# Fitting a helical minibinder to a DsrE/DsrF-like family protein

The surface under the binder ran along the target's greasy N-terminal helix, past the basic residues at its end, and onto a neighboring patch. The target was a DsrE/DsrF-like family protein, and the binder had 82 residues, mostly in two helices. All structures and binding effects described here were predicted by computer, and none was measured.

Target sequence: MRKGILLLCLFSLIGTQYAMSQRKTKYKAVYQLNSDNDKVIRGTLRNIKNALEDPRLQNKLTIELVAHSGGVALYRKDHPYEELLQDLKARGVILVECENTLKEKKISKDELFPFVNYTPSGNGELIIKQQEGWSYVHP

Starting binder: SAERVLRMYMTNHAMMMRIMEEADEHDRAVNERIRNLGPGGGEEAERLRKELEEYNKRVDAELERMMKVAKRLFLALVILLL

A model of the two together, with the target as the first chain:
Amino acid sequence: MRKGILLLCLFSLIGTQYAMSQRKTKYKAVYQLNSDNDKVIRGTLRNIKNALEDPRLQNKLTIELVAHSGGVALYRKDHPYEELLQDLKARGVILVECENTLKEKKISKDELFPFVNYTPSGNGELIIKQQEGWSYVHP
Amino acid sequence: SAERVLRMYMTNHAMMMRIMEEADEHDRAVNERIRNLGPGGGEEAERLRKELEEYNKRVDAELERMMKVAKRLFLALVILLL
């Protein structure tokens, strides 16, 4: 009886400590988009939403989405992605456009949604984030 | 007495479990509110995320204090029952 009580309490103590530790686990991922293909773009956004809704990651995951090259199509005002982007932004996704892509394609920042953030180099952003320990995802 | 210490241990444990369950429920509710804000809700969504982060920090701090209590009560049980 006494040893059984102590073992049950010890088990509950260890289990509770483990649960508390799992609450503190954090994840961070940087996603790359370099295509103007509608299926690739929508698939990327869907994959991001699915990751944010995964019970193992929910409320523990920070995502940055870096668009460069053809991927700038995602952030253009005249493209059909604003509502999807607002949903992801509301869920905490950091939306980032490569400035070098804008220069190369002669696109003004005024042509992109106003809630988009910028990095000097999309490739540079990916390198820096990976060195900082972000998981890299190319859907 | 050992019985009294055991009751305190079990009460503290049950409270810790309920606090974690309530925090999980709160997380889900806040995330649902964020999803439902629509295009004009960006500033509110960001505010809600920051508030959720601060809430969870307070929850984790309280759970850490209660875990210290749980360990002390467990040690007392070991002494009283052995």

At the start, the binder's Y9, M67 and F74 lay along the target's C9 and L13, its D60 and E64 paired with the target's R23 and K24, and its A45 and R49 reached the target's A90. Each design made one change to the incumbent, the best design up to then.

## 1. A70->K

With A70->K, the binder was predicted to bind about as well as before. In helix 2, alanine had only grazed the target's L13, whereas lysine leaned on it and hydrogen-bonded to the target's T16. The binder's H13 also met the target's S12, but its F74 lost the target's L6, perhaps offsetting the gains. The incumbent stayed.

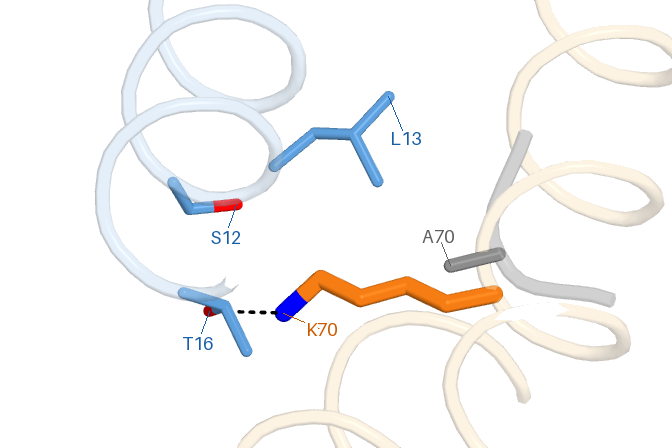
A70->K near the target's S12, L13 and T16, with the old side chain gray, the new one orange and target residues blue. These views use one predicted model apiece and draw its polar contacts as dashes; the discussion ignores those that don't recur across predictions.

## 2. E46->V

E46->V was computed to be neutral and was not kept. Neither side chain at this helix 2 position held on to the target, so valine apparently had nothing to cover, although the binder's H13 again reached the target's S12.

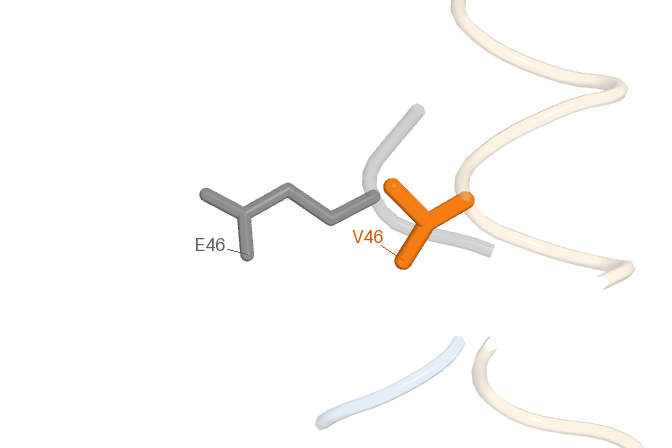
E46->V, with no target residue near enough to draw.

## 3. A70->E

Predicted binding hardly moved with A70->E, and alanine stayed. Glutamate rested against the target's L13, as lysine had, and the same H13 contact appeared. Since opposite charges fared alike, charge seemed to matter little here.

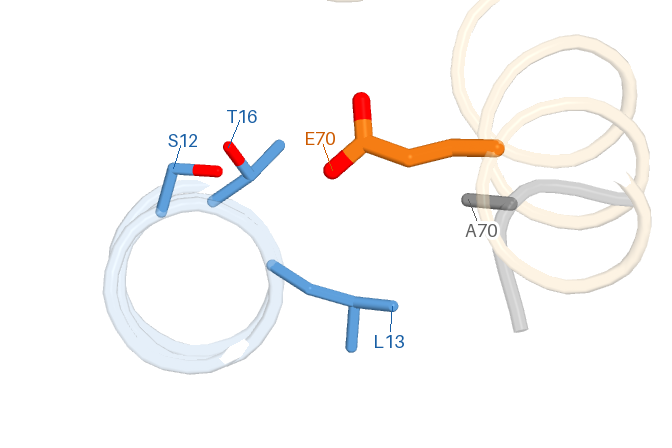
A70->E beside the target's S12, L13 and T16.

## 4. P39->D

The change P39->D made no appreciable computed difference and was dropped. Proline, in the loop between the binder's helices, had no lasting target contact. Aspartate came near the target's E83, a potentially repulsive pairing that showed no clear cost.

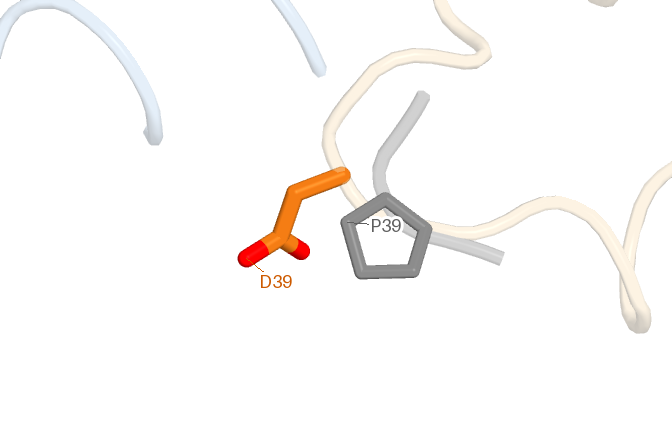
P39->D, with the old binder laid onto the new pose and no target residue within drawing range.

## 5. A45->V

The design carrying A45->V was predicted to bind better and became the incumbent. Early in helix 2, alanine had touched the target's A90, and valine extended that contact to the target's R91. Its extra methyl groups probably covered more nonpolar surface, which even an arginine offers along its stem.

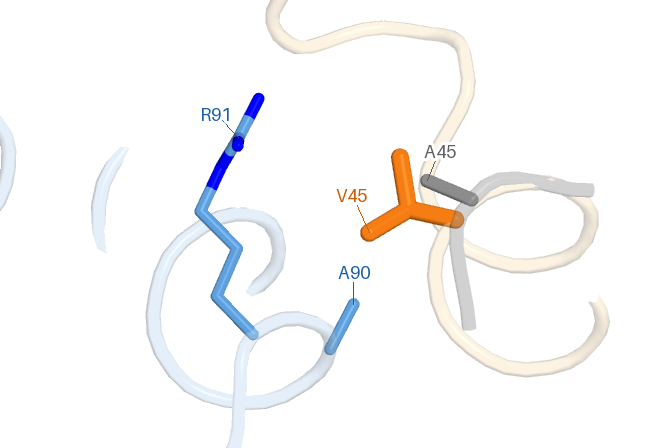
A45->V at the target's A90 and R91, with the old binder laid onto the new pose.

## 6. R49->S

R49->S was computed to be unfavorable, so arginine remained. From helix 2, it had lain against the target's R91 and hydrogen-bonded to the backbone at A90 and R91. Serine retained none of this, presumably because it was too short to span the gap.

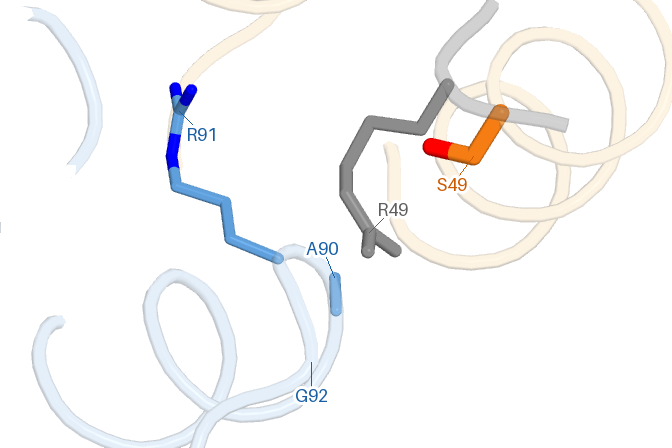
R49->S opposite the target's A90, R91 and G92.

## 7. M16->Q

After M16->Q, predicted binding was essentially unchanged, as was the incumbent. Both side chains reached from helix 1 to the target's T16, suggesting that a polar residue of similar length could do methionine's job. A new hydrogen bond from the binder's K71 to the target's Q17 brought no evident benefit.

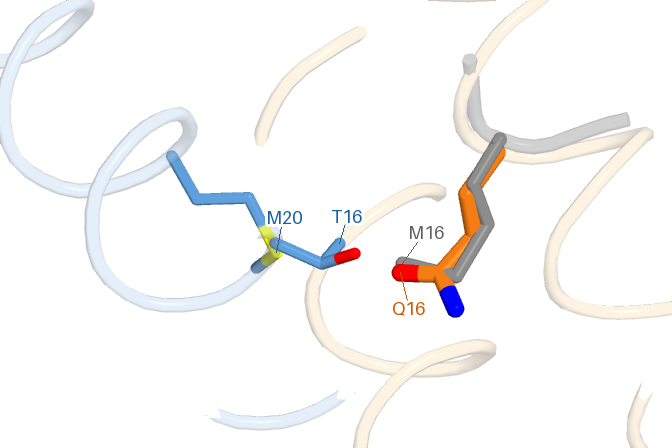
M16->Q with the target's T16 and M20.

## 8. N31->Q

The N31->Q design was predicted to bind worse and was set aside. Asparagine, in helix 1, had touched the target's Q58 and hydrogen-bonded to its N59, but glutamine kept only Q58. The binder's R49 also lost its bond to the target's R91 backbone. One extra methylene likely put the amide out of register in this pose.

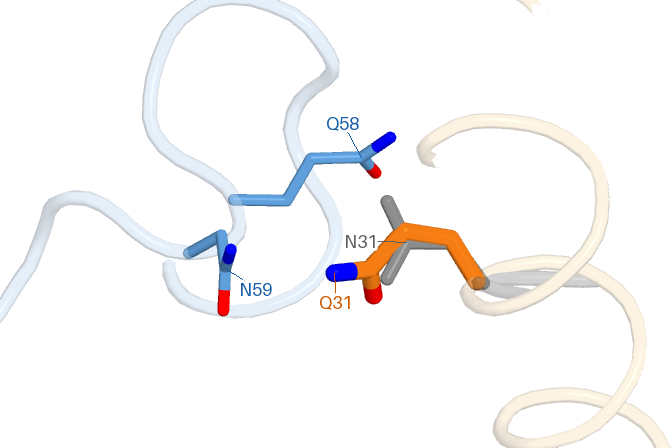
N31->Q next to the target's Q58 and N59.

## 9. R49->Q

R49->Q proved unfavorable in the computation and was discarded. Glutamine still lay against the target's R91 but lacked arginine's hydrogen bonds to the target backbone. Taken with serine, this suggested that those bonds mattered and that touch alone could not replace them.

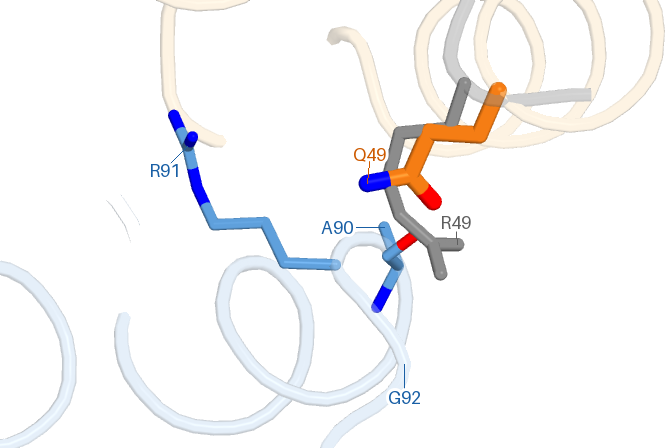
R49->Q facing the target's A90, R91 and G92.

## 10. K71->I

For K71->I, the prediction was a tie, which left the incumbent in place. Lysine and isoleucine both rested on the target's L13 from helix 2. Lysine's hydrocarbon stem was probably already supplying what that leucine needed.

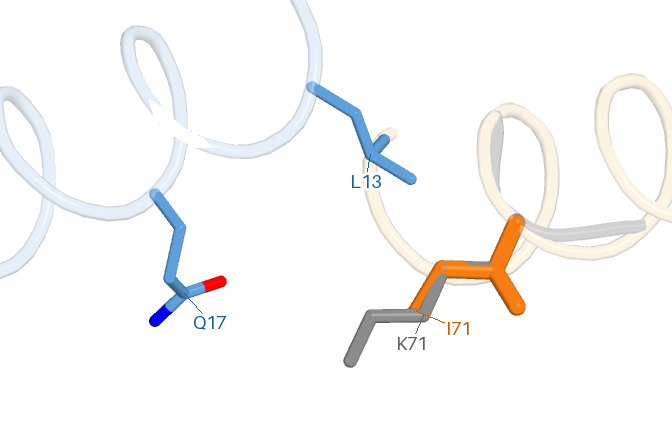
K71->I alongside the target's L13 and Q17.

## 11. A23->K

A23->K was predicted to make binding worse and was not adopted. Either residue, in helix 1, merely brushed the target's R23. With lysine present, however, that arginine lost its hydrogen bond to the binder's N56 and its salt bridge to the binder's D60. A nearby positive charge plausibly pushed it away from its partners.

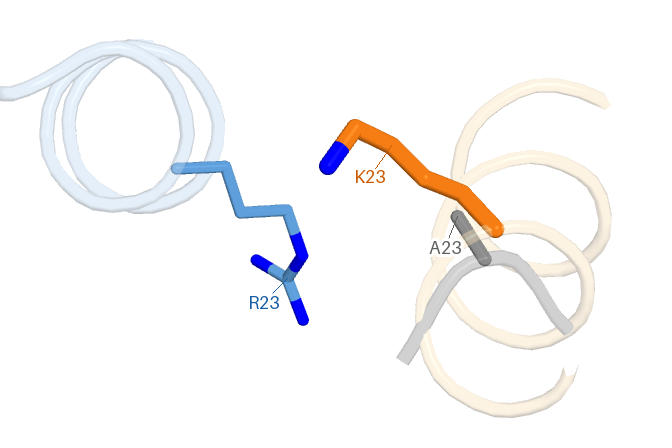
A23->K close to the target's R23.

## 12. E46->V

Made on the incumbent carrying V45, E46->V was computed to be favorable and was carried forward. Glutamate now skimmed the target's A90, and valine settled against it, a suitable nonpolar match. The same change had been neutral in design 2, so V45 had probably brought this position within reach.

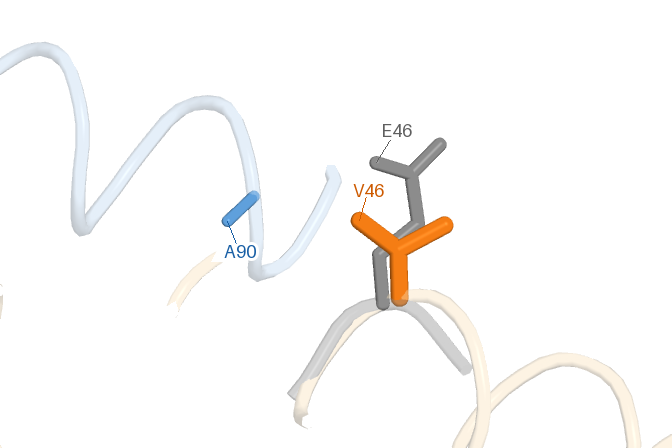
E46->V by the target's A90.

## 13. F74->W

F74->W left predicted binding about level, and phenylalanine was retained. Its ring, in helix 2, had covered the target's L6, C9, L10 and L13. Tryptophan kept the last three and hydrogen-bonded to the L6 backbone, apparently an even trade on this greasy stretch.

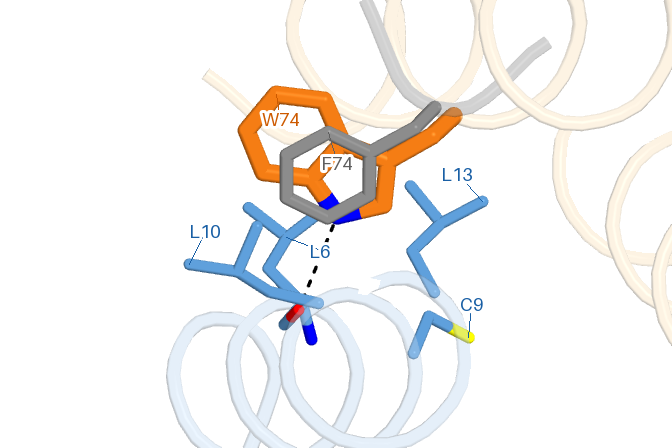
F74->W among the target's L6, C9, L10 and L13.

## 14. R49->H

With R49->H, the binder was predicted to bind better, and this design took over as incumbent. Arginine had engaged the target's A90 backbone and R91. Histidine instead nestled against the target's T62, G92 and I94 and hydrogen-bonded to the G92 backbone, as a compact ring with polar nitrogens can.

The pose shifted too. The backbone of the binder's G38 and G40 bonded to the target's K89, and that of P39 to the target's Q86. Meanwhile the binder's D24 released the target's R23, and its N31 left the target's Q58 and N59. The gain may have belonged to this whole rearrangement.

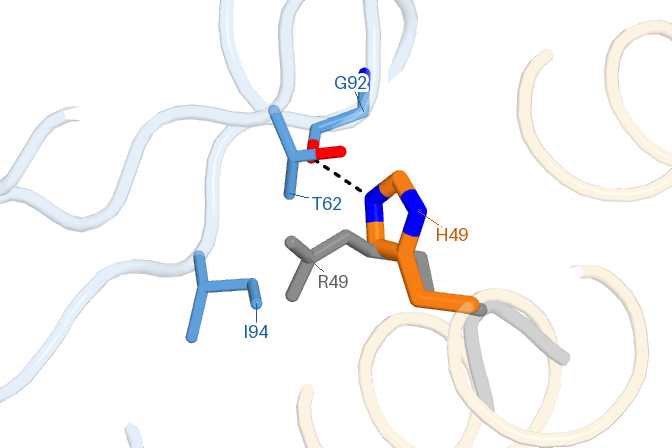
R49->H at the target's T62, G92 and I94, with the old binder laid onto the new pose.

## 15. Y9->H

Y9->H had little computed effect and was passed over. Tyrosine, in helix 1, had hydrogen-bonded to the target's S12 and to its backbone at C9 and L13, while histidine only rested on C9. The binder's H13 picked up a bond to S12, but its M67 and K71 lost L13. The contacts did not explain why so much loss cost so little.

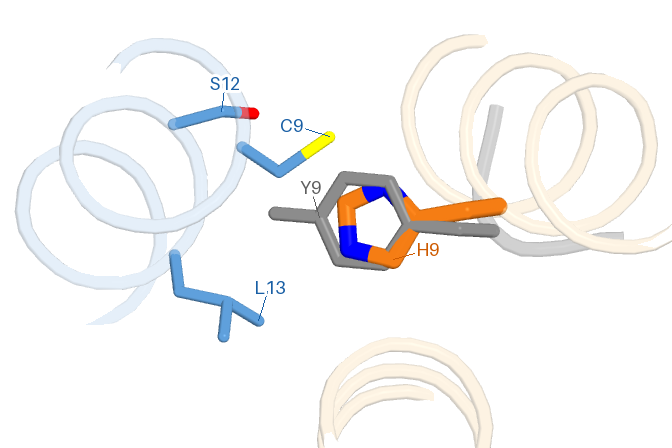
Y9->H near the target's C9, S12 and L13.

## 16. P39->D

On the incumbent carrying H49, P39->D was predicted to bind worse, so proline stayed. The loop now lay against the target, with the P39 backbone bonded to its Q86. Aspartate also bonded to Q86 but sat near the target's E82. Repulsion, or the loss of proline's rigidity, may have mattered more than in design 4, when this position had no firm contact.

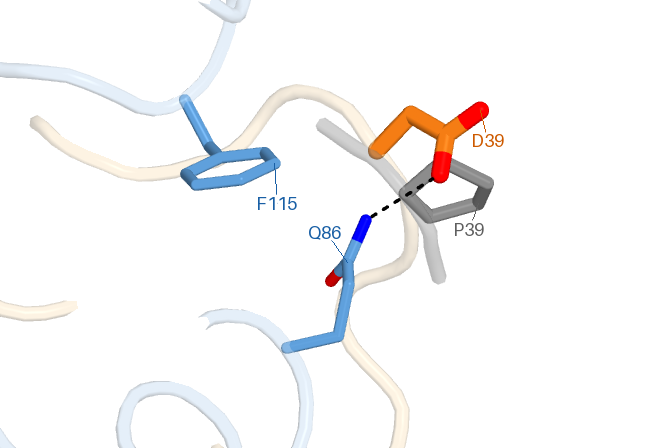
P39->D with the target's Q86 and F115.

## 17. H49->L

The H49->L design was predicted to bind far worse and was rejected. Leucine kept none of histidine's hold on the target's T62, G92 and I94. The binder's E53 also lost its salt bridge to the target's K28, while its D24 regained the target's R23. As with serine and glutamine, the missing hydrogen bond to the target backbone was a likely cause.

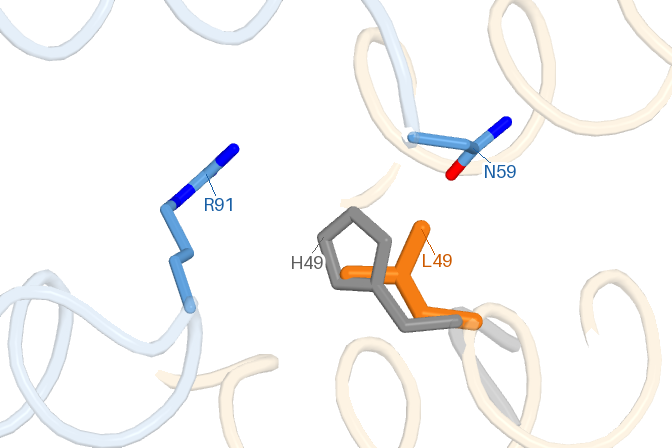
H49->L with the target's N59 and R91, the old binder laid onto the new pose.

## 18. E53->I

E53->I was computed to be strongly unfavorable, and the incumbent stood. Glutamate, one turn along helix 2 from H49, had formed a salt bridge with the target's K28, whereas isoleucine found no partner. The binder's loop let go of the target's Q86 and K89, and the earlier contacts of its D24 and N31 returned. The salt bridge thus seemed to secure the shifted pose.

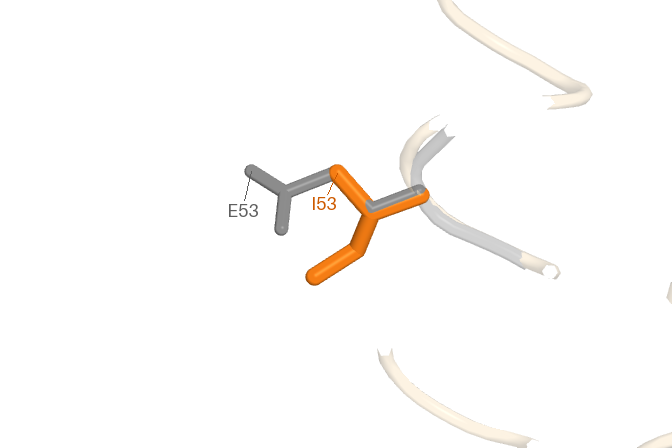
E53->I, with the old binder laid onto the new pose and no target residue close enough to show.

## 19. E43->Q

E43->Q was predicted to bind much like the incumbent and was not kept. Near the start of helix 2, both residues bonded to the target's N117 through their own backbone, which probably made the side chain's charge unimportant. Added contact between the binder's E64 and the target's K24 made no clear difference.

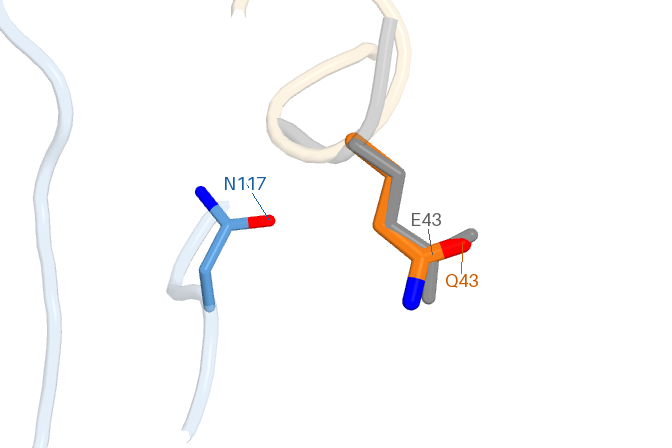
E43->Q beside the target's N117.

## What the predictions favored

The best design overall was design 14, carrying A45->V + E46->V + R49->H. It was predicted to bind far better than the start, with a confidently modelled interface.

Final binder: SAERVLRMYMTNHAMMMRIMEEADEHDRAVNERIRNLGPGGGEEVVRLHKELEEYNKRVDAELERMMKVAKRLFLALVILLL

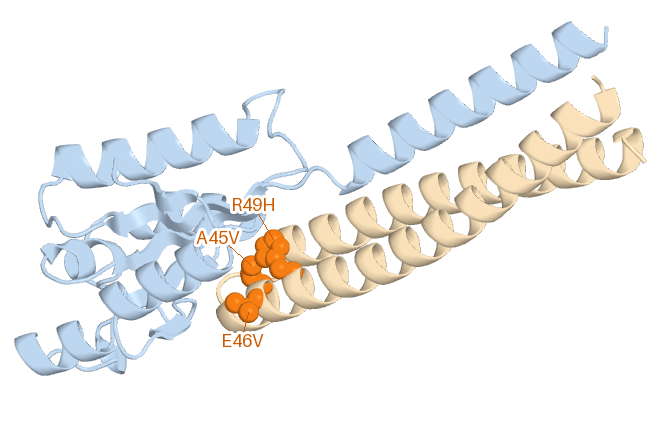
The final complex, with the target pale blue, the binder pale orange and the side chains that differ from the start as orange spheres.

Along the target's N-terminal helix, the models kept nonpolar cover from the binder's M20, L63, M67, F74 and L81, with D60 and E64 matching the target's R23 and K24. Of these, only F74 was varied. Changes there and at binder positions 9, 16, 70 and 71 brought no predicted gain.

The gains came around the target's K89 to I94. There the predictions favored valines at binder positions 45 and 46, which ended up against the target's K89, G92 and I94. They favored histidine at 49, bonding to the target backbone, glutamate at 53 opposite the target's K28, and proline in the loop at 39. They disfavored residues at 49 that missed the backbone bond, lysine at 23 beside the target's R23, glutamine at 31 in the earlier pose, and aspartate at 39 once the loop had docked.